# Fitting a minibinder to a DUF5655 protein

A tryptophan sits on a β-strand of the DUF5655 domain-containing protein from Actinomycetes, offering its broad ring as a surface to pack against. Neighbouring strands, loops and a short helix complete the site, which a 65-residue minibinder meets with two helices. Every structure and binding verdict here is computed from predicted interfaces, not measured.

Target sequence: MAVAQGIAEFFDGDETGARIAEAVRAAIAAAGAAEMRISKSQIGFRRGRAFAQVWRPGRYVRSDVPAVLTIELPYRLDSPRFKEVAHPATAHWTHHLELREPGQVDDEVRGWLAEAYENAG

Starting binder: MSEKEEELLEVYQLFRFVYMYENNDGDGIDPDSETFKKVRKVVAEEFGVKDEDAYDAIIKFYKNQ

Predicted structure:
Amino acid sequence: MAVAQGIAEFFDGDETGARIAEAVRAAIAAAGAAEMRISKSQIGFRRGRAFAQVWRPGRYVRSDVPAVLTIELPYRLDSPRFKEVAHPATAHWTHHLELREPGQVDDEVRGWLAEAYENAG
Amino acid sequence: MSEKEEELLEVYQLFRFVYMYENNDGDGIDPDSETFKKVRKVVAEEFGVKDEDAYDAIIKFYKNQ
């Protein structure tokens, strides 16, 4: 499909990264209708406003991680799974989750994505 | 928003993700850090804008959050 082709092109031959992004897309679709936009730098997901992004850290920093999922919420999630959690604005927390294989998009991650999806609407 | 302004907003958003990913100080961007300088340059190249335009975009949109 055109969406799957866009994700594959974004990952430029990194099949693992593409499969991770497909798993994230599926998890978000299970939560509800969201707009997906692929730009030079990220695969973004929005519902009124942006709530999640998938990007390739190795393009910008020294990293062998195929994909990072960024989850945006008005509050902090507490988990050792996050590489970083940032608080750039009062009601805006970003959580960076390193993903190395599609199976890591598990029930916990699906729950966080559903939470972010609901808060965006 | 003009095409150039849209590109600069994208520079800011990408910078925010990469900078926060590498730097966990939390509350703000340190424009004097080596991380800020490196990320700004790479992001400017990604979008084909001058480094000083990337710097201005990052500061402008960061202050308007």
């Amino acid at each position: 499909m055109a969406v799957a082709q866009g994700i594959a092109e974004f990952f430029d031959g990194d099949e693992t990264g593409a499969r991770i992004a497909e798993a994230v897309r599926a998890a978000i679709a299970a939560a509800g209708a969201a707009e997906m936009r692929i730009s030079k730098s990220q695969i973004g997901f929005r519902r009124g406003r942006a709530f999640a992004q998938v990007w390739r850290p190795g393009r910008y920093v020294r990293s062998d991680v195929p994909a990072v999922l960024t989850i945006e919420l008005p509050y902090r999630l507490d988990s050792p799974r996050f590489k970083e959690v940032a608080h750039p604005a009062t009601a805006h927390w970003t959580h960076h989750l390193e993903l190395r294989e599609p199976g890591q998009v598990d029930d916990e991650v699906r729950g966080w994505l559903a939470e972010a999806y609901e808060n965006a609407g | 928003m003009s095409e150039k302004e849209e590109e600069l907003l994208e520079v800011y958003q990408l910078f925010r993700f990469v900078y926060m990913y590498e730097n966990n100080d939390g509350d703000g961007i340190d424009p004097d850090s080596e991380t800020f300088k490196k990320v700004r340059k790479v992001v400017a190249e990604e979008f084909g804008v001058k480094d000083e335009d990337a710097y201005d975009a990052i500061i402008k949109f960061y202050k308007n959050q």

On the binder's first helix, Phe17 and Tyr21 lie against that tryptophan, Trp55, while Arg16 forms a salt bridge with target Glu72. Binder residues Leu14, Val18, Val42 and Glu46 gather around target Tyr60. Each design edits the baseline, meaning the best binder so far, and is compared with it.

## 1. What does changing glutamate 22 to methionine do?

Result: The design is far less likely to bind, by the model.

Glu22, on the binder's first helix, rests against target Val61. Methionine might seem a natural partner for valine, but the variant has no reliable predicted placement. The old contact alone does not explain the loss.

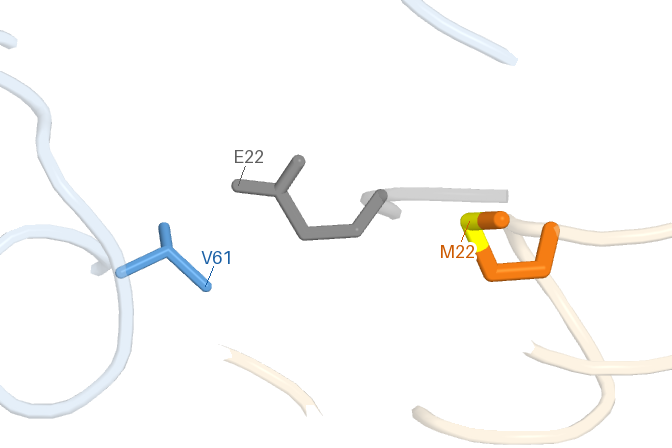
Glutamate 22 (gray) to methionine (orange), overlaid on the baseline pose beside target Val61 (blue). Each close-up shows one of several predicted models, with close polar atoms joined by dashes; the text counts only contacts that most of the models share.

## 2. How does tyrosine 21 to arginine fare?

Result: This edit is predicted to be severely damaging.

The binder's Tyr21 nestles among target Trp55, Pro57, Val61, Val68 and Lys83 and hydrogen-bonds to Glu98. Arginine could in principle pair with that glutamate, yet no convincing complex emerges. A flexible, charged chain probably cannot replace a ring in these largely nonpolar surroundings.

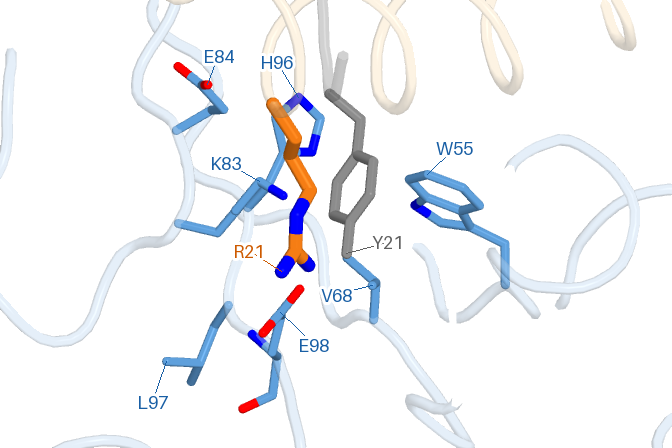
Tyrosine 21 to arginine, overlaid on the baseline pose near target Trp55, Val68, Lys83 and Glu98.

## 3. What about glycine 26 to proline?

Result: By the model, binding becomes less likely.

Gly26, in a binder loop, only grazes target His87, whereas proline settles against target Ala86. Proline restricts the backbone, which might cost more than the contact returns in this baseline, but the contacts leave the cause open.

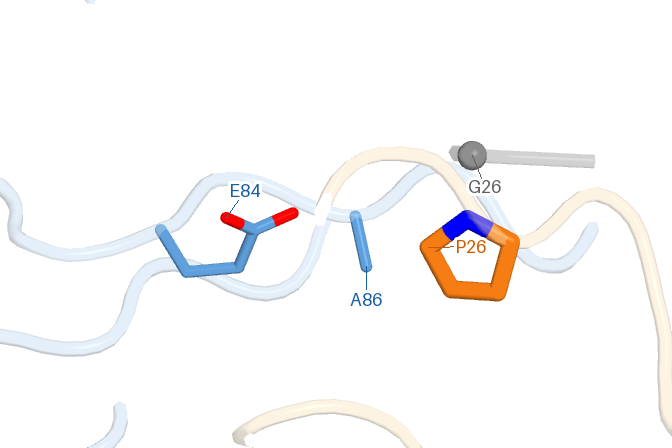
Glycine 26 to proline, with target Glu84 and Ala86.

## 4. What follows from phenylalanine 47 to glutamate?

Result: The predicted damage is large.

Phe47, on the binder's second helix, lies against Lys40 and Ser41 in a target loop. Glutamate offers that lysine an opposite charge, but the model can no longer place the binder with confidence. The ring's packing seems to matter more than a possible salt bridge.

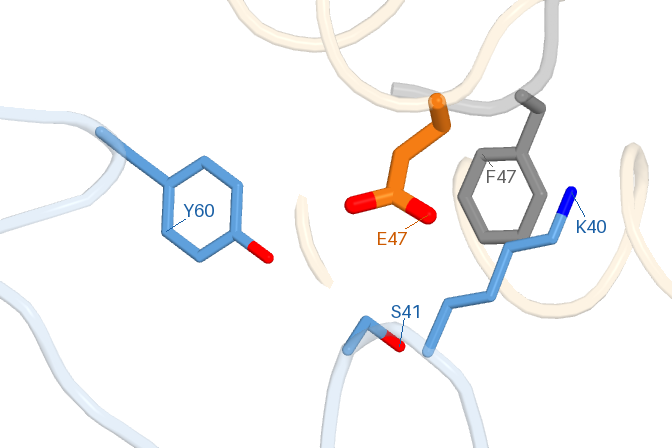
Phenylalanine 47 to glutamate, overlaid on the baseline pose with target Lys40, Ser41 and Tyr60.

## 5. What does tyrosine 21 to tryptophan do?

Result: The model makes this design much less likely to bind.

Tryptophan keeps an aromatic face but is bulkier and lacks the hydroxyl that bonds to target Glu98. No dependable pose is found, which suggests that aromatic character alone is not enough beside target Trp55.

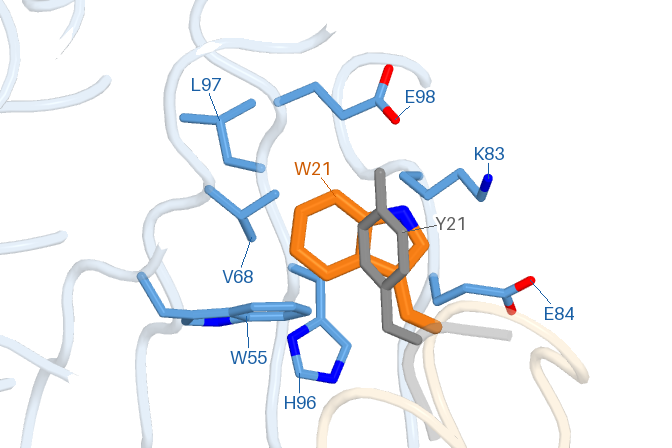
Tyrosine 21 to tryptophan, overlaid on the baseline pose near target Trp55, His96 and Glu98.

## 6. How does phenylalanine 47 to leucine compare?

Result: Leucine is predicted to be highly damaging here.

The side chain stays hydrophobic, yet the binder's position becomes uncertain. As glutamate also fares badly, the size and flat shape of phenylalanine may be what counts, either against target Lys40 and Ser41 or within the binder's own fold.

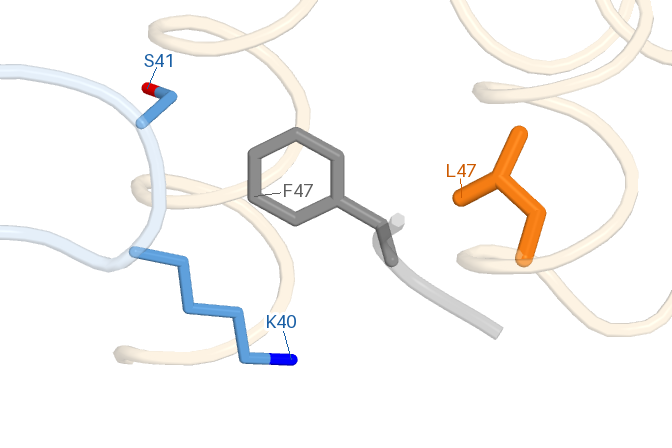
Phenylalanine 47 to leucine, overlaid on the baseline pose with target Lys40 and Ser41.

## 7. What happens with tyrosine 21 to leucine?

Result: Binding is far less likely, according to the model.

Leucine could suit target Val61 and Val68, but it has neither a ring to lay against Trp55 nor a hydroxyl for Glu98. The prediction settles on no clear arrangement, plausibly because this spot needs both packing and polar reach.

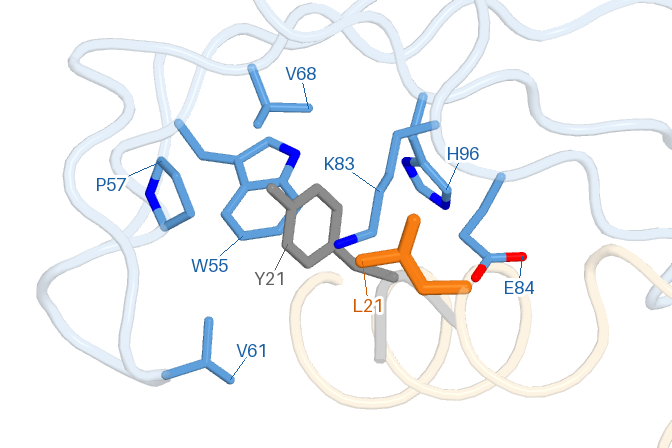
Tyrosine 21 to leucine, overlaid on the baseline pose near target Trp55, Pro57, Val61 and Val68.

## 8. What comes of asparagine 24 to tyrosine?

Result: The edit is predicted to do heavy damage.

Asn24, in the binder's loop, just brushes target Glu84. Tyrosine offers more surface but yields no trustworthy pose. So faint a contact explains little, though the larger residue may disturb the loop's shape.

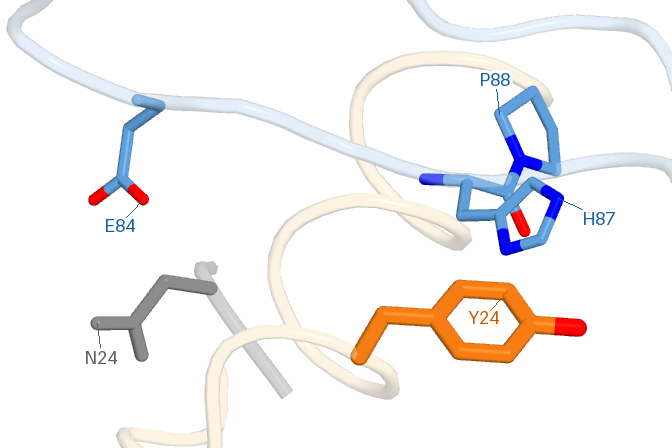
Asparagine 24 to tyrosine, overlaid on the baseline pose with target Glu84, His87 and Pro88.

## 9. How does glutamate 46 to methionine turn out?

Result: By the model, this binder is much less likely to bind.

Glu46, on the binder's second helix, both leans on target Tyr60 and hydrogen-bonds to it. Methionine has similar reach but is a poor hydrogen-bond partner. Losing the polar link may be why the complex is no longer well defined.

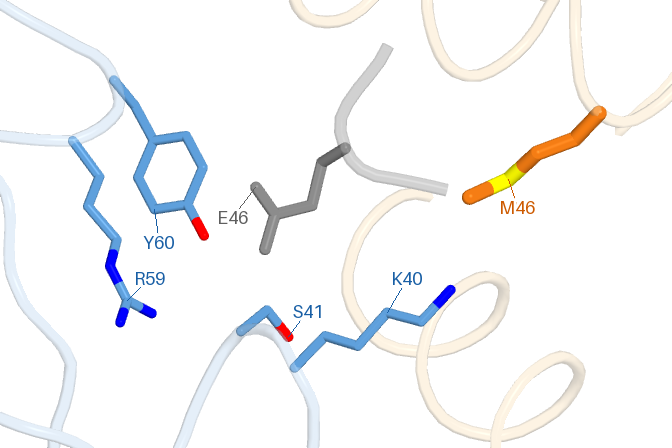
Glutamate 46 to methionine, overlaid on the baseline pose near target Lys40, Arg59 and Tyr60.

## 10. What does methionine 20 to serine do?

Result: The edit is predicted to be advantageous, and it joins the baseline.

Met20, on the binder's first helix, touches target Ala86. Serine trades that contact for a hydrogen bond to target His96. A small hydroxyl meeting a polar ring appears to suit these strands better than a long, flexible chain resting on alanine.

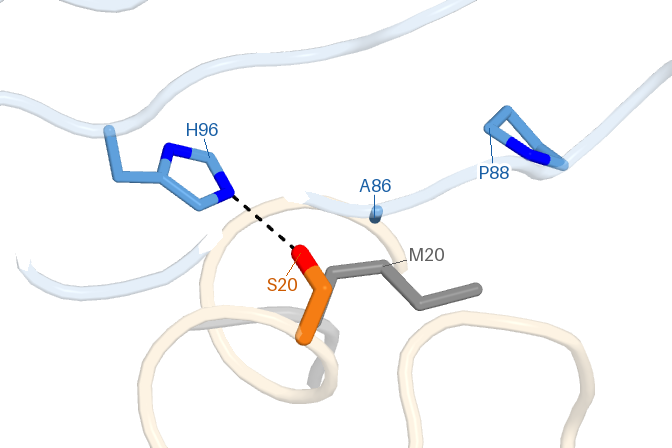
Methionine 20 to serine, with target Ala86, Pro88 and His96.

## 11. What about glutamate 46 to leucine?

Result: Against the new baseline, the change is predicted to be severely damaging.

In this baseline, binder Glu46 forms a salt bridge with target Arg59 as well as its hydrogen bond to Tyr60. Leucine can make neither, and the binder finds no secure placement. Together with the methionine design, this points to a need for polar, probably acidic, chemistry.

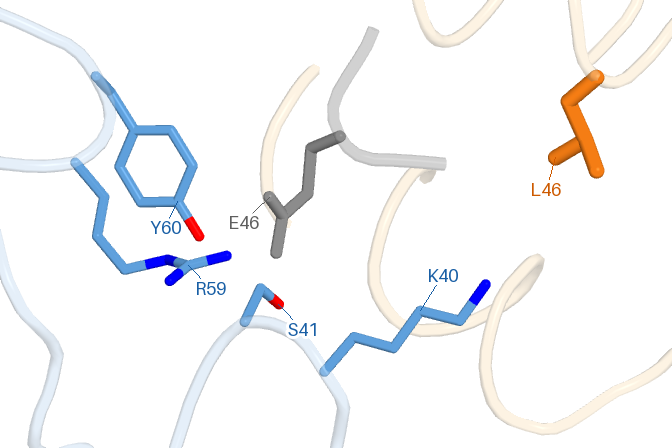
Glutamate 46 to leucine, overlaid on the baseline pose near target Lys40, Arg59 and Tyr60.

## 12. How does tyrosine 21 to histidine fare?

Result: The model rates the design far less likely to bind.

Histidine keeps the contact with target Val61 and hydrogen-bonds to the backbone of Arg62, but gives up tyrosine's other partners, including Trp55 and Glu98. The whole binder shifts, gaining salt bridges from its Glu3 and Glu6 to target Arg37 and Arg46 while losing the one to target Glu72. The smaller ring seems unable to anchor the original arrangement.

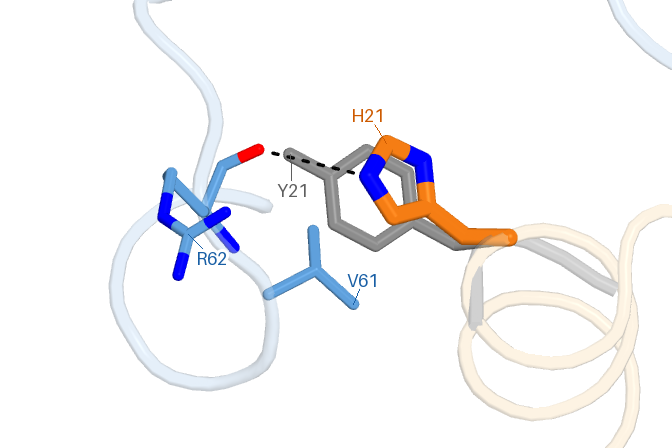
Tyrosine 21 to histidine, with the baseline binder overlaid on the new pose beside target Val61 and Arg62.

## 13. What happens with phenylalanine 17 to leucine?

Result: This design is far more likely to bind, by the model, and becomes the baseline, carrying Ser20 with it.

The binder's Phe17 sits against target Gln53, Trp55, Thr70 and His96. Leucine keeps all but His96, and elsewhere binder Phe47 loses touch with target Lys40. These contacts do not explain the gain. Perhaps a smaller hydrophobic side chain lets the helix sit more comfortably on the strands.

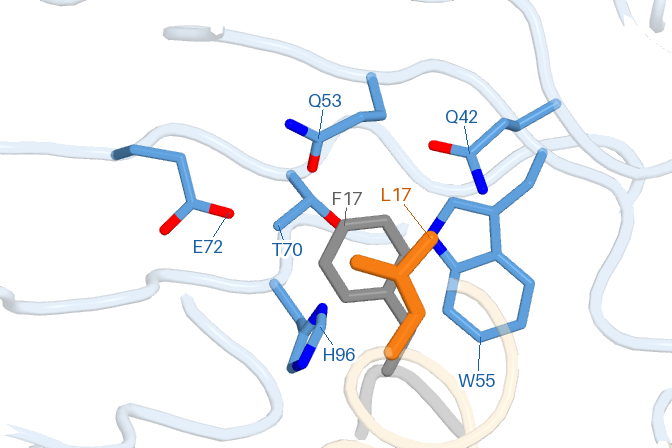
Phenylalanine 17 to leucine, near target Gln53, Trp55, Thr70 and His96.

## 14. What follows from asparagine 23 to glycine?

Result: The edit is predicted to be tolerated, with no real gain, so the baseline stays.

Asn23, in the binder's loop, has no consistent target partner. Glycine skims target Glu84, while binder Leu17 loses contact with target Gln53. Neither change appears to weigh much.

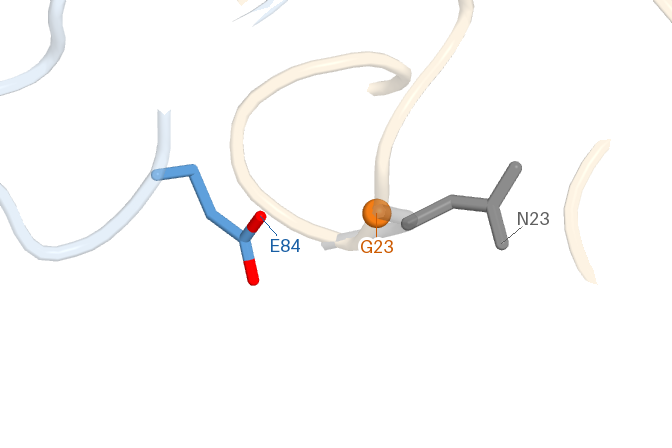
Asparagine 23 to glycine, with target Glu84.

## 15. What does glycine 26 to proline do on this baseline?

Result: Binding is about as likely as before, by the model, and the edit is not kept.

Here the binder's Gly26 makes no lasting target contact, and proline again meets target Ala86. The earlier penalty is absent with Leu17 and Ser20 in the binder, suggesting that an edit's cost depends on the surrounding design.

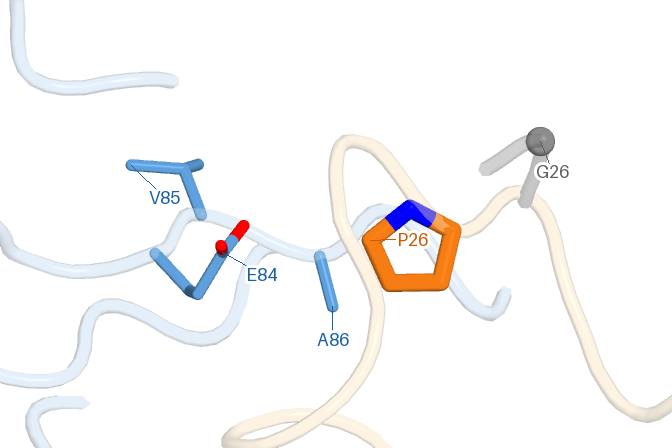
Glycine 26 to proline, with target Glu84, Val85 and Ala86.

## 16. How does aspartate 27 to serine compare?

Result: Serine is predicted to be tolerated but neutral, and is not carried forward.

Asp27, in the binder's loop, lies against target His87, and serine lets that contact go. It probably contributes little to the interface.

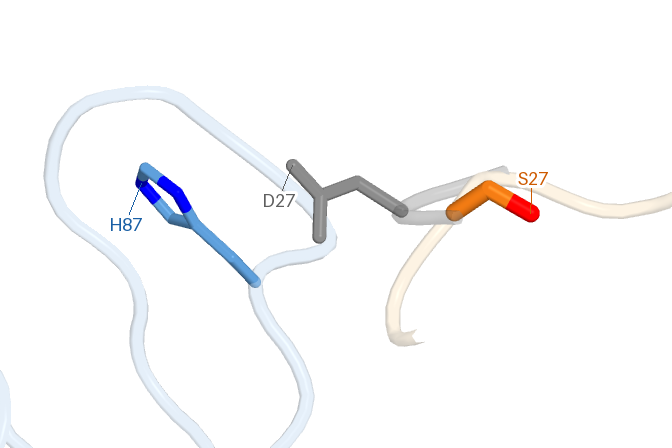
Aspartate 27 to serine, with target His87.

## 17. What comes of glutamate 45 to lysine?

Result: The edit is predicted to be very damaging, so the baseline stands.

Neither side chain at this position on the binder's second helix holds a target contact, yet the pose moves. Binder Arg16 loses target Glu72 and Thr94, and new links, such as binder Glu6 to target Arg46, do not compensate. Reversing the charge may act indirectly, perhaps by making this helix less compatible with the target's positive Lys40 and Arg59.

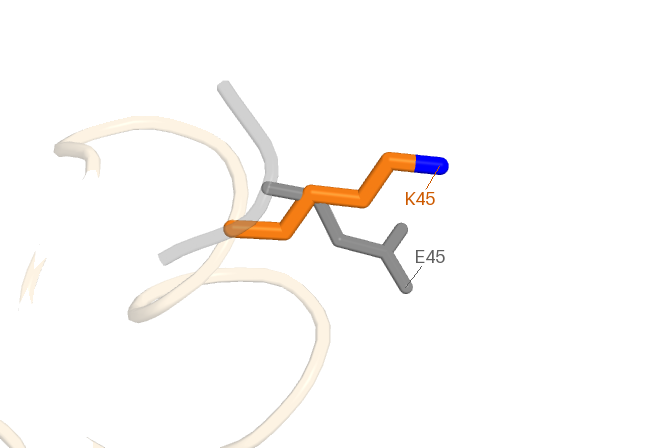
Glutamate 45 to lysine, with no target residue near enough to draw.

## The best design and what this target wants

The best design combines methionine 20 to serine with phenylalanine 17 to leucine. By the model, it is far more likely to bind than the starting binder, and its interface is predicted with confidence.

Final binder: MSEKEEELLEVYQLFRLVYSYENNDGDGIDPDSETFKKVRKVVAEEFGVKDEDAYDAIIKFYKNQ

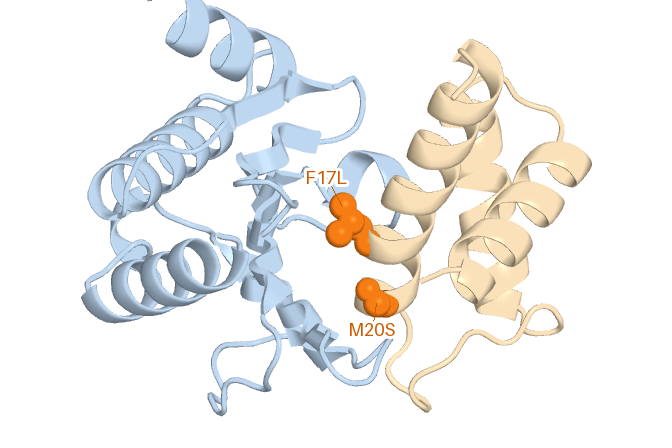
The final complex, with the target pale blue, the binder pale orange and the edited side chains, Leu17 and Ser20, as orange spheres.

The predictions favor a helix laid across the target's strands and anchored by binder Tyr21, whose ring meets target Trp55 and whose hydroxyl bonds to Glu98. Arginine, tryptophan, leucine and histidine all fall far short there. Nearby, smaller side chains are preferred: hydrophobic leucine at binder position 17, against target Trp55 and Thr70, and polar serine at position 20, bonding to target His96. Binder Arg16 adds a salt bridge to target Glu72, though no edit tests it directly.

Around target Tyr60, the modelled interface uses the binder's hydrophobic Leu14, Val18 and Val42, also untested, and favors acidic Glu46, which reaches target Arg59 too. Nonpolar replacements at position 46 are best avoided.

The predictions also favor keeping the binder's Glu22, Asn24, Glu45 and Phe47, even though their target contacts are modest or absent. Loop positions 23, 26 and 27 offer more freedom, accepting the edits tried on the final baseline with little predicted effect.